# A nanobody against a Dopa 4,5-dioxygenase family protein

Target, a Dopa 4,5-dioxygenase family protein or one domain of it: MDEEQCCTVLPVLDRDPDEGYPGSGSLGKNPTRNDRMTDTSPARDINPACIRYYHAHLYYEDAAGLAAARQLAEAAAARFELRVGRFHEKPVGPHPKWSCQLSFAPEHFGKIVPWLALNRGELDIFVHLGTDDDLFDHTQGVIWLGHSHPLDLSGFTADT

Starting nanobody, numbered sequentially like the target: QVQLVESGGGLVQAGGSLRLSCTASGRSISDFPLAWFRQAPGKEREFLATVLWSDGSKYYMDSVKGRFTISRDKGKNTVYLQMDSLKPEDTAVYYCTAVLVTDGNNRYWGQGTQVTVSS

Modelled complex:
């Protein structure tokens, strides 16, 4: 059945989140990191249960955009269980624009994210996973509603 | 802190009308979004309508659009839900809710008011 087959392949990641799962404890199932030579390896099946939360960052860059973002955040907070962060009027952290963070639990993703997509107007929204790996969350674990924007990732790299 | 008290529920025949009230105390209703939800027996609580704090814009779930009207009276610190053309499937407990974003995103619920629509 075509429907049963369409969602089984995910990109191979440079960093395997399962390296932090000693519960697999099986000898020989976690060989050396050199076994990642198979970047063309079979599809991964990372369980979404590893996602602990989501953030959605409403992007804006001027007073009109801020007003639209306040309206969107207020409407979302009235409808859904989520937290509304501060409305920044300067770039903060990795974000290239002014922003406001919405935070919500995974069980609300399927209601909140489609609603944001339909009601954002001209606002761009940066959605990312919340896992134990911040760099992954801001590189691989991302969903853009509207245009994507380069992030400042310098605060997440292990080499800094 | 805010407290919300709903009133105006009751028994009404199909096609009839009711007006629900939600009176807030502790904070002005001009300071935060207010919404109406309902919960039918054995079902999840569902969003009905909201009036936004920032510009007074109103939003309704599709099944009640055109039949229900949300409004507010700042002088009485009260939000209303006018329900017209009521149907038996509108039978539920109706709740008023507020989210105080500046108070750590706390959500406050009233105790609810029963609406029963007989056929």
């Amino acid at each position: 059945m075509d429907e049963e087959q369409c969602c089984t392949v995910l990109p191979v990641l440079d960093r395997d989140p399962d390296e932090g799962y000693p519960g697999s404890g099986s000898l020989g199932k976690n060989p050396t990191r050199n076994d990642r030579m198979t970047d063309t390896s079979p599809a991964r099946d990372i369980n979404p249960a590893c996602i602990r939360y989501y953030h959605a960052h409403l992007y804006y860059e001027d007073a009109a955009g801020l007003a639209a973002a306040r309206q969107l955040a207020e409407a979302a907070a009235a409808r859904f269980e989520l937290r509304v962060g501060r409305f920044h009027e300067k770039p903060v952290g990795p974000h290239p624009k002014w922003s406001c963070q919405l935070s919500f639990a995974p069980e609300h993703f399927g209601k909140i994210v489609p609603w944001l997509a339909l009601n954002r107007g001209e606002l761009d929204i940066f959605v990312h996973l919340g896992t134990d790996d911040d760099l992954f969350d801001h590189t691989q674990g991302v969903i853009w509603l509207g245009h994507s924007h380069p992030l400042d990732l310098s605060g997440f790299t292990a080499d800094t | 802190q805010v407290q919300l008290v709903e009133s105006g529920g009751g028994l009404v025949q199909a096609g009839g009308s009711l007006r629900l009230s939600c009176t807030a105390s502790g904070r002005s209703i001009s300071d935060f979004p207010l919404a109406w939800f309902r919960q039918a027996p054995g079902k999840e609580r569902e969003f009905l309508a909201t009036v936004l704090w920032s510009d007074g814009s109103k939003y309704y779930m599709d099944s009640v659009k055109g039949r229900f009207t949300i409004s507010r009276d700042k002088g009485k610190n009260t939000v209303y839900l006018q329900m017209d053309s009521l149907k038996p499937e509108d039978t539920a407990v109706y709740y008023c809710t507020a989210v105080l974003v500046t108070d750590g995103n706390n959500r406050y619920w009233g105790q609810g008011t029963q609406v029963t629509v007989s056929s």

All structures and outcomes here are model predictions, and none has been tested experimentally.

## CDR3 at position 101

Does V101I strengthen the binder's hold on the target? The partners of V101, in CDR3, are unknown because the starting design cannot be placed reliably.

Yes, predicted binding strengthens, and this mutant becomes the working design. I101 packs against the target's E74, A77 and V84. Its extra methyl group may help fill the space between the target's helix and the following loop.

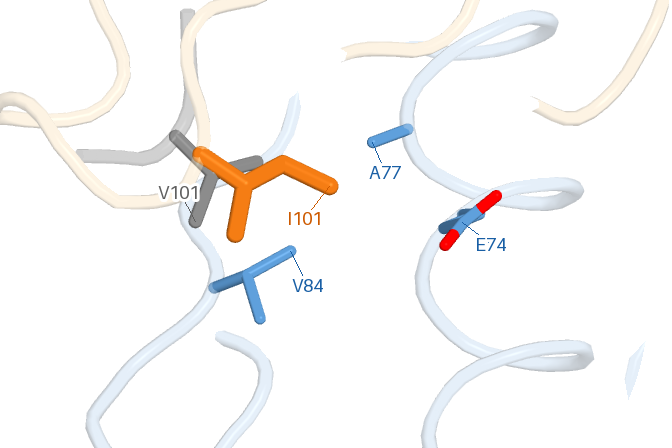
V101I beside target E74, A77 and V84, with the old side chain gray, the new one orange and target residues blue. These views use one predicted model apiece and draw its polar contacts as dashes; the text goes by what most predictions agree on, which may be fewer bonds.

## CDR2 along the target's helix

How does L52M, which replaces a CDR2 leucine resting on the target's Q71, E74 and A75, fare against the working design?

It fares far worse in the prediction, with no dependable binding position. Methionine is also hydrophobic, but its longer, flexible chain may fit this helix surface less snugly.

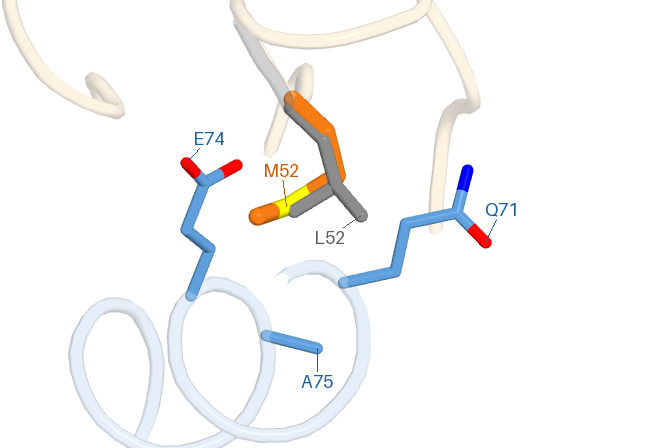
L52M with target Q71, E74 and A75.

How would L52F, at that same contact with target Q71, E74 and A75, change the interaction?

It would be expected to weaken it greatly, again leaving the placement uncertain. Taken with methionine, the bulky ring suggests that leucine's size and shape matter beyond hydrophobicity.

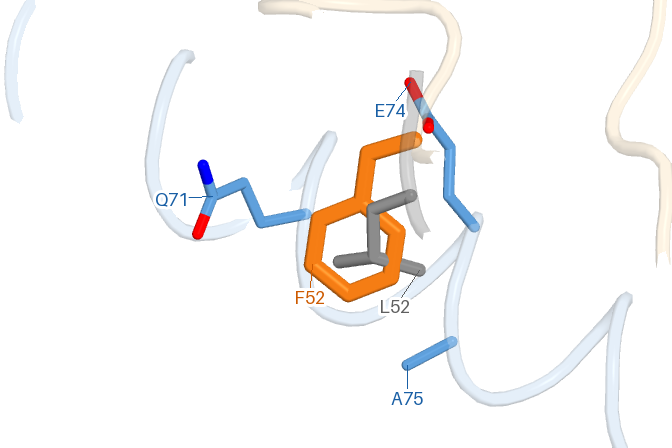
L52F with target Q71, E74 and A75.

Does S54R+D55I tighten binding? The binder's S54 hydrogen-bonds to target E74 through backbone and side chain, and its D55 hydrogen-bonds to target Q71.

No, predicted binding gets much weaker, and no clear complex forms. Arginine could in principle pair with glutamate, but it may overshoot serine's short link, while isoleucine's side chain cannot hydrogen-bond. Either could be responsible.

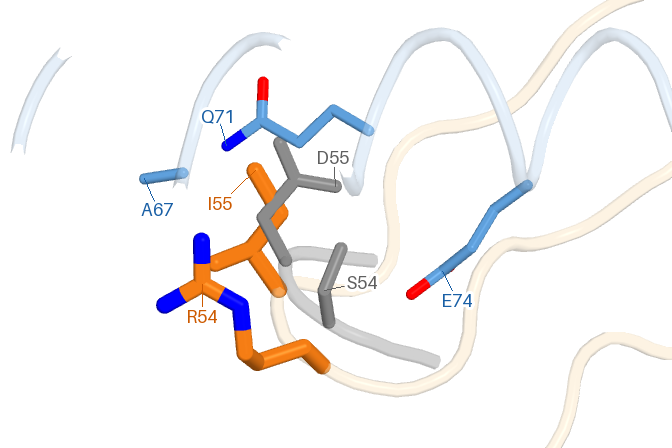
S54R+D55I overlaid on the working design's pose, near target A67, Q71 and E74.

How does W53Y+V99L compare? The binder's W53 lies against target E74 and bonds to it through the backbone, while V99 in CDR3 rests on target A77.

It is predicted to fare far worse, without a settled position. The smaller ring or the longer leucine might disturb the fit, but their effects cannot be separated.

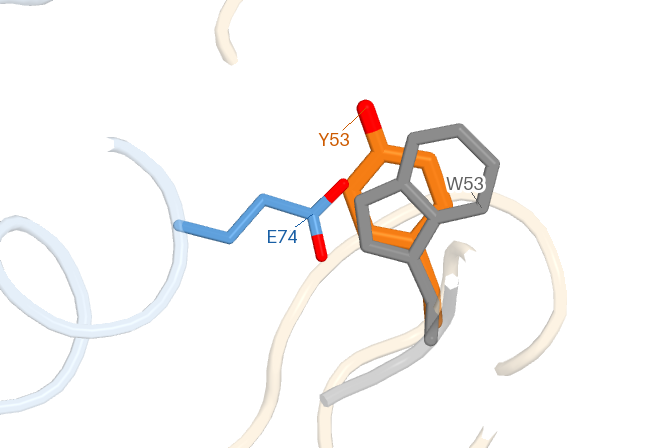
W53Y beside target E74.

## CDR3 beside the target's loop

How would I101L+G104Q change the interaction, given that the binder's I101 packs on target E74, A77 and V84 and its G104 grazes target R83?

It would weaken it, according to the model, and the placement becomes unreliable. Leucine's different branching may spoil the packing, or glutamine may sit poorly beside the target's loop.

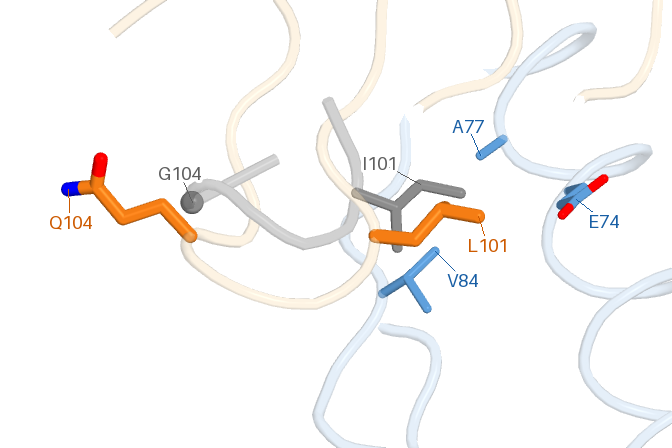
I101L+G104Q with target E74, A77 and V84.

Does G104L+N105T improve the hold? Next to G104's light contact with target R83, the binder's N105 lies against target R83 and V84 and hydrogen-bonds to the V84 backbone.

No, computed binding falls sharply, with no trustworthy pose. Leucine may be a poor neighbor for the charged arginine, though this mutant does not isolate it.

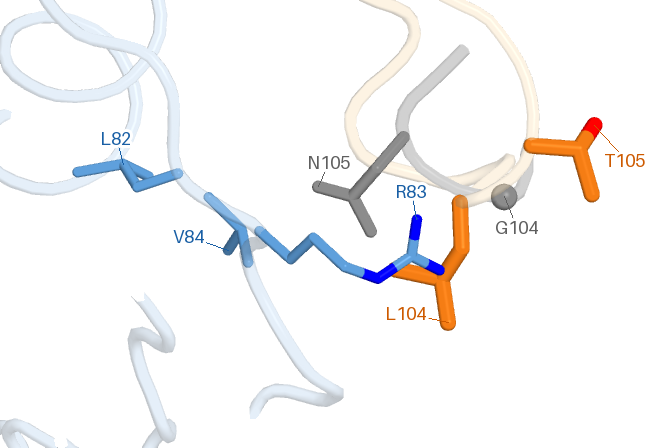
G104L+N105T overlaid on the working design's pose, near target L82, R83 and V84.

How does V99Q+G104S fare, replacing the valine on target A77 and the glycine skimming target R83?

It fares far worse in the model, which cannot place it. Polar glutamine plausibly suits alanine's methyl group less than valine does, although serine may also contribute.

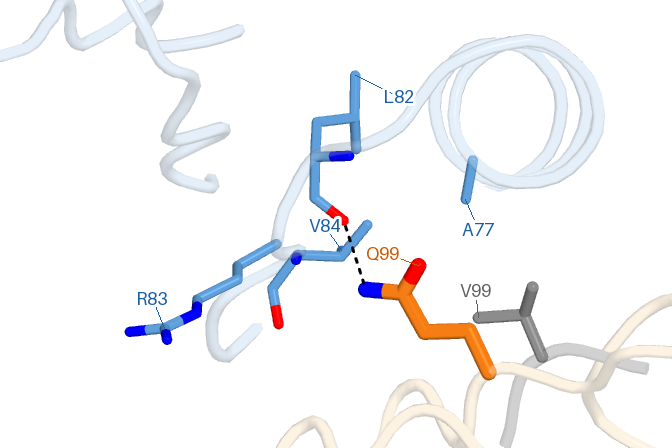
V99Q with target A77, L82, R83 and V84.

## Across the helix and loop contacts

How would P33K+D55S affect the interaction? The binder's P33, in CDR1, only brushes target E74 and A78, and its D55 hydrogen-bonds to target Q71.

It would be expected to weaken it severely, leaving no defined pose. Lysine may crowd the helix, and serine may be too short to reach the glutamine.

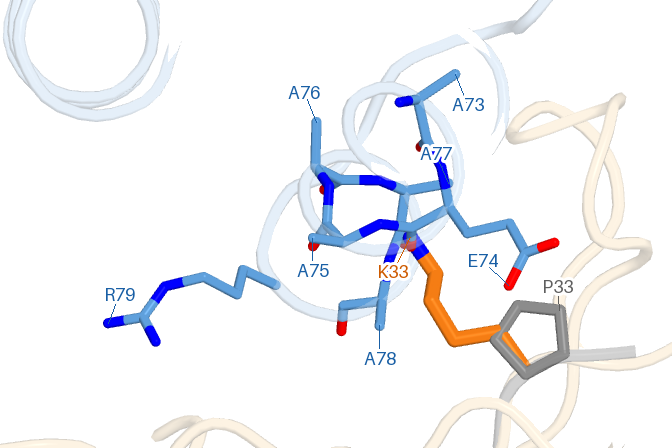
P33K overlaid on the working design's pose, along target A73 to R79.

Does W53R+N105M strengthen binding? It replaces the tryptophan against target E74 and the asparagine that contacts target R83 and V84.

No, predicted binding is much weaker and the position uncertain. Methionine lacks asparagine's polar group for bonding to the V84 backbone, a plausible cost, while arginine's share is unknown.

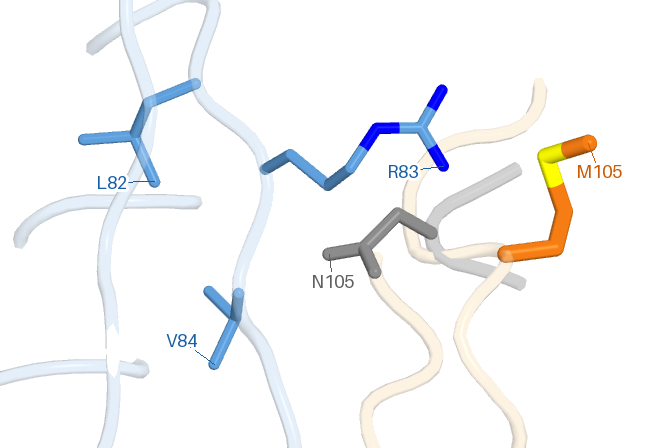
N105M with target L82, R83 and V84.

How does N105K alone fare, in place of that asparagine against target R83 and V84?

It is predicted to fare far worse, with no stable placement. A long, positive side chain probably suits neither the nearby arginine nor a close approach to the loop's backbone.

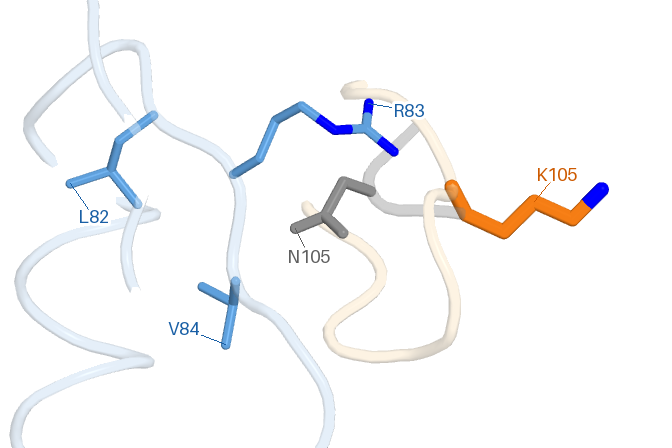
N105K overlaid on the working design's pose, near target L82, R83 and V84.

How would V99S+G104I change things where the binder's V99 meets target A77 and its G104 just reaches target R83?

It would greatly weaken the modelled interaction, and no convincing complex remains. Serine gives up hydrophobic surface and isoleucine adds bulk beside a charge, and either may hurt.

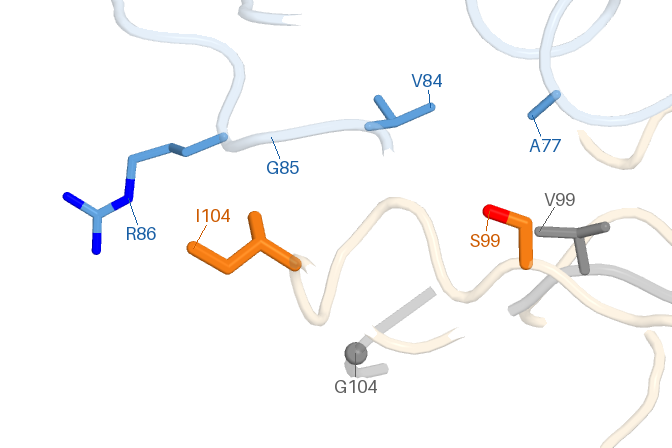
V99S+G104I with target A77, V84, G85 and R86.

Does P33T+G104D strengthen the hold? Both old residues make only glancing contact, P33 with target E74 and A78, and G104 with target R83.

Yes, predicted binding strengthens greatly, and this becomes the working design. T33 hydrogen-bonds to target E74 and packs on A78, while D104 makes a backbone hydrogen bond to target R83. The binder's I101 loses its packing on target E74 and A77. Threonine's hydroxyl and methyl seem suited to that mixed patch, and aspartate complements arginine's charge, but neither can take sole credit.

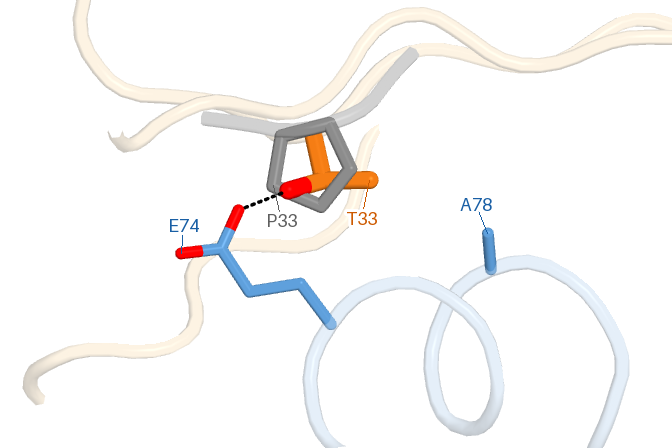
P33T with target E74 and A78.

How does D55K+Y59F compare with this working design? In CDR2, D55 hydrogen-bonds to target Q71, and Y59 lightly touches target Q71 and R79.

It fares far worse in the prediction and has no clear pose. Lengthening position 55 and reversing its charge may break the Q71 bond, though losing tyrosine's hydroxyl could also matter.

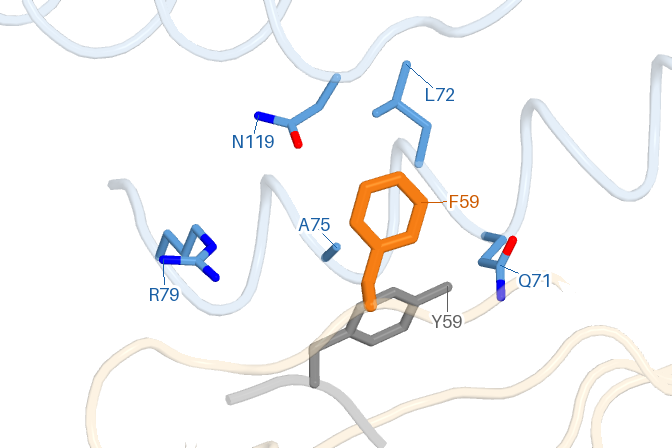
Y59F with target Q71, L72, A75, R79 and N119.

How would N105T on its own change the interaction, replacing the asparagine that packs on target R83 and V84 and bonds to the V84 backbone?

It likely wouldn't change predicted binding, so the working design keeps N105. Threonine retains the hydrogen bond and the R83 packing, but not the V84 packing. The binder's I101 regains target E74, while D104 loses its backbone bond to target R83. Another small polar residue appears able to do asparagine's job.

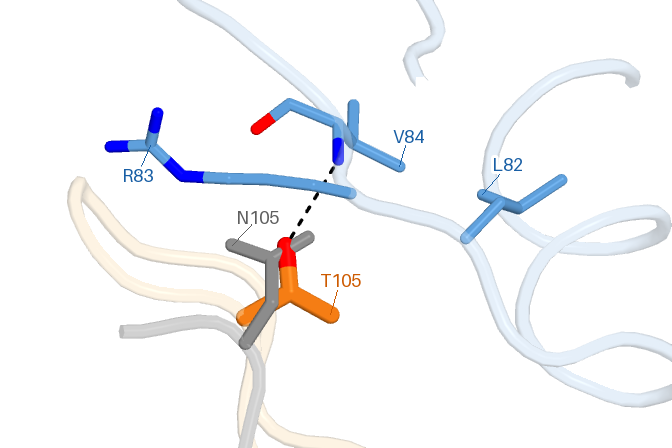
N105T with target L82, R83 and V84.

Does T33E, replacing the threonine that bonds to target E74 and rests on A78, tighten binding?

No, computed binding drops steeply and the placement becomes doubtful. Glutamate is larger than threonine and probably repels the target's E74.

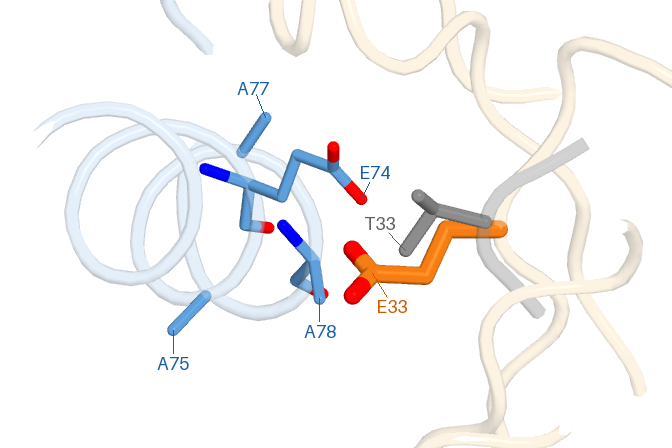
T33E overlaid on the working design's pose, near target E74, A75, A77 and A78.

How does Y59D+N105I fare? The binder's Y59 grazes target Q71 and R79, and its N105 holds target R83 and V84.

It is predicted to fare far worse, with no reliable position. Isoleucine branches like threonine but lacks the hydroxyl, which may cost the bond to the V84 backbone. Losing the tyrosine ring could also contribute.

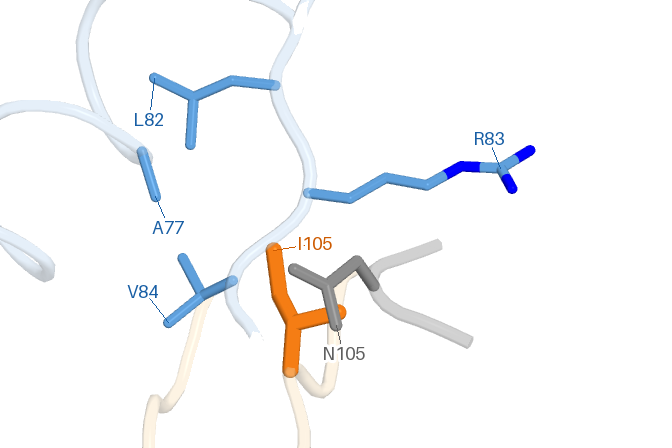
N105I with target A77, L82, R83 and V84.

How would W53K+N105T change the interaction? The binder's W53 packs on target E74 and bonds to it through the backbone, while N105 contacts target R83 and V84.

It would strengthen it in the model, and both substitutions are kept. K53 retains the backbone bond without the packing, and T105 packs on target R83 and bonds to the V84 backbone. The binder's D104 trades its backbone bond to R83 for a salt bridge. Since N105T alone changes little, the gain probably comes from W53K or the combination. Lysine may suit the acidic E74, but no salt bridge appears between them, so the contacts only partly explain the result.

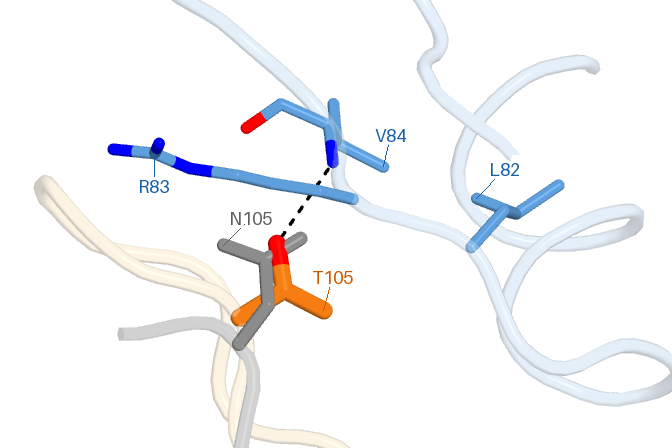
N105T with target L82, R83 and V84.

## The whole interface

The best design carries P33T+W53K+V101I+G104D+N105T, with a confidently modelled interface and far better predicted binding than the start.

Its sequence is: QVQLVESGGGLVQAGGSLRLSCTASGRSISDFTLAWFRQAPGKEREFLATVLKSDGSKYYMDSVKGRFTISRDKGKNTVYLQMDSLKPEDTAVYYCTAVLITDDTNRYWGQGTQVTVSS

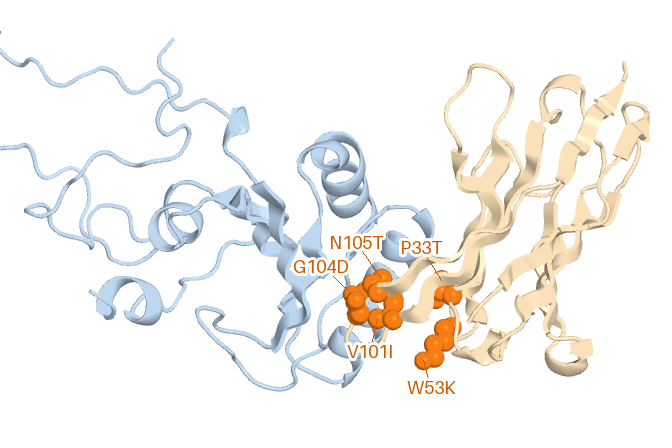
The final complex, with the target pale blue, the binder pale orange and side chains that differ from the start as orange spheres.

Along the target's helix from Q71 to R79, the predictions favor compact hydrophobic packing from the binder's T50, L52, V99 and I101. They also favor hydrogen bonds to target E74 from S54 and the K53 backbone, and to target Q71 from D55. Threonine at binder position 33 arrives with a large gain, although it is not among the final model's main contacts.

At the target's loop, they favor an acidic residue at binder position 104 facing R83, supported by the binder's D103 backbone, and a small polar residue at 105 to bond with target V84. The binder's R107 bonds to the backbone of target A77, A78 and F80. In the framework, F37 and F47 pack on target R79, and E44 pairs with target K111, though these contacts are never varied.

The predictions argue against methionine or phenylalanine at binder position 52, glutamate at 33 and lysine at 105. Replacing V99 or D55, or putting hydrophobic residues at 104 or 105, also looks unfavorable, but that evidence comes only from paired substitutions.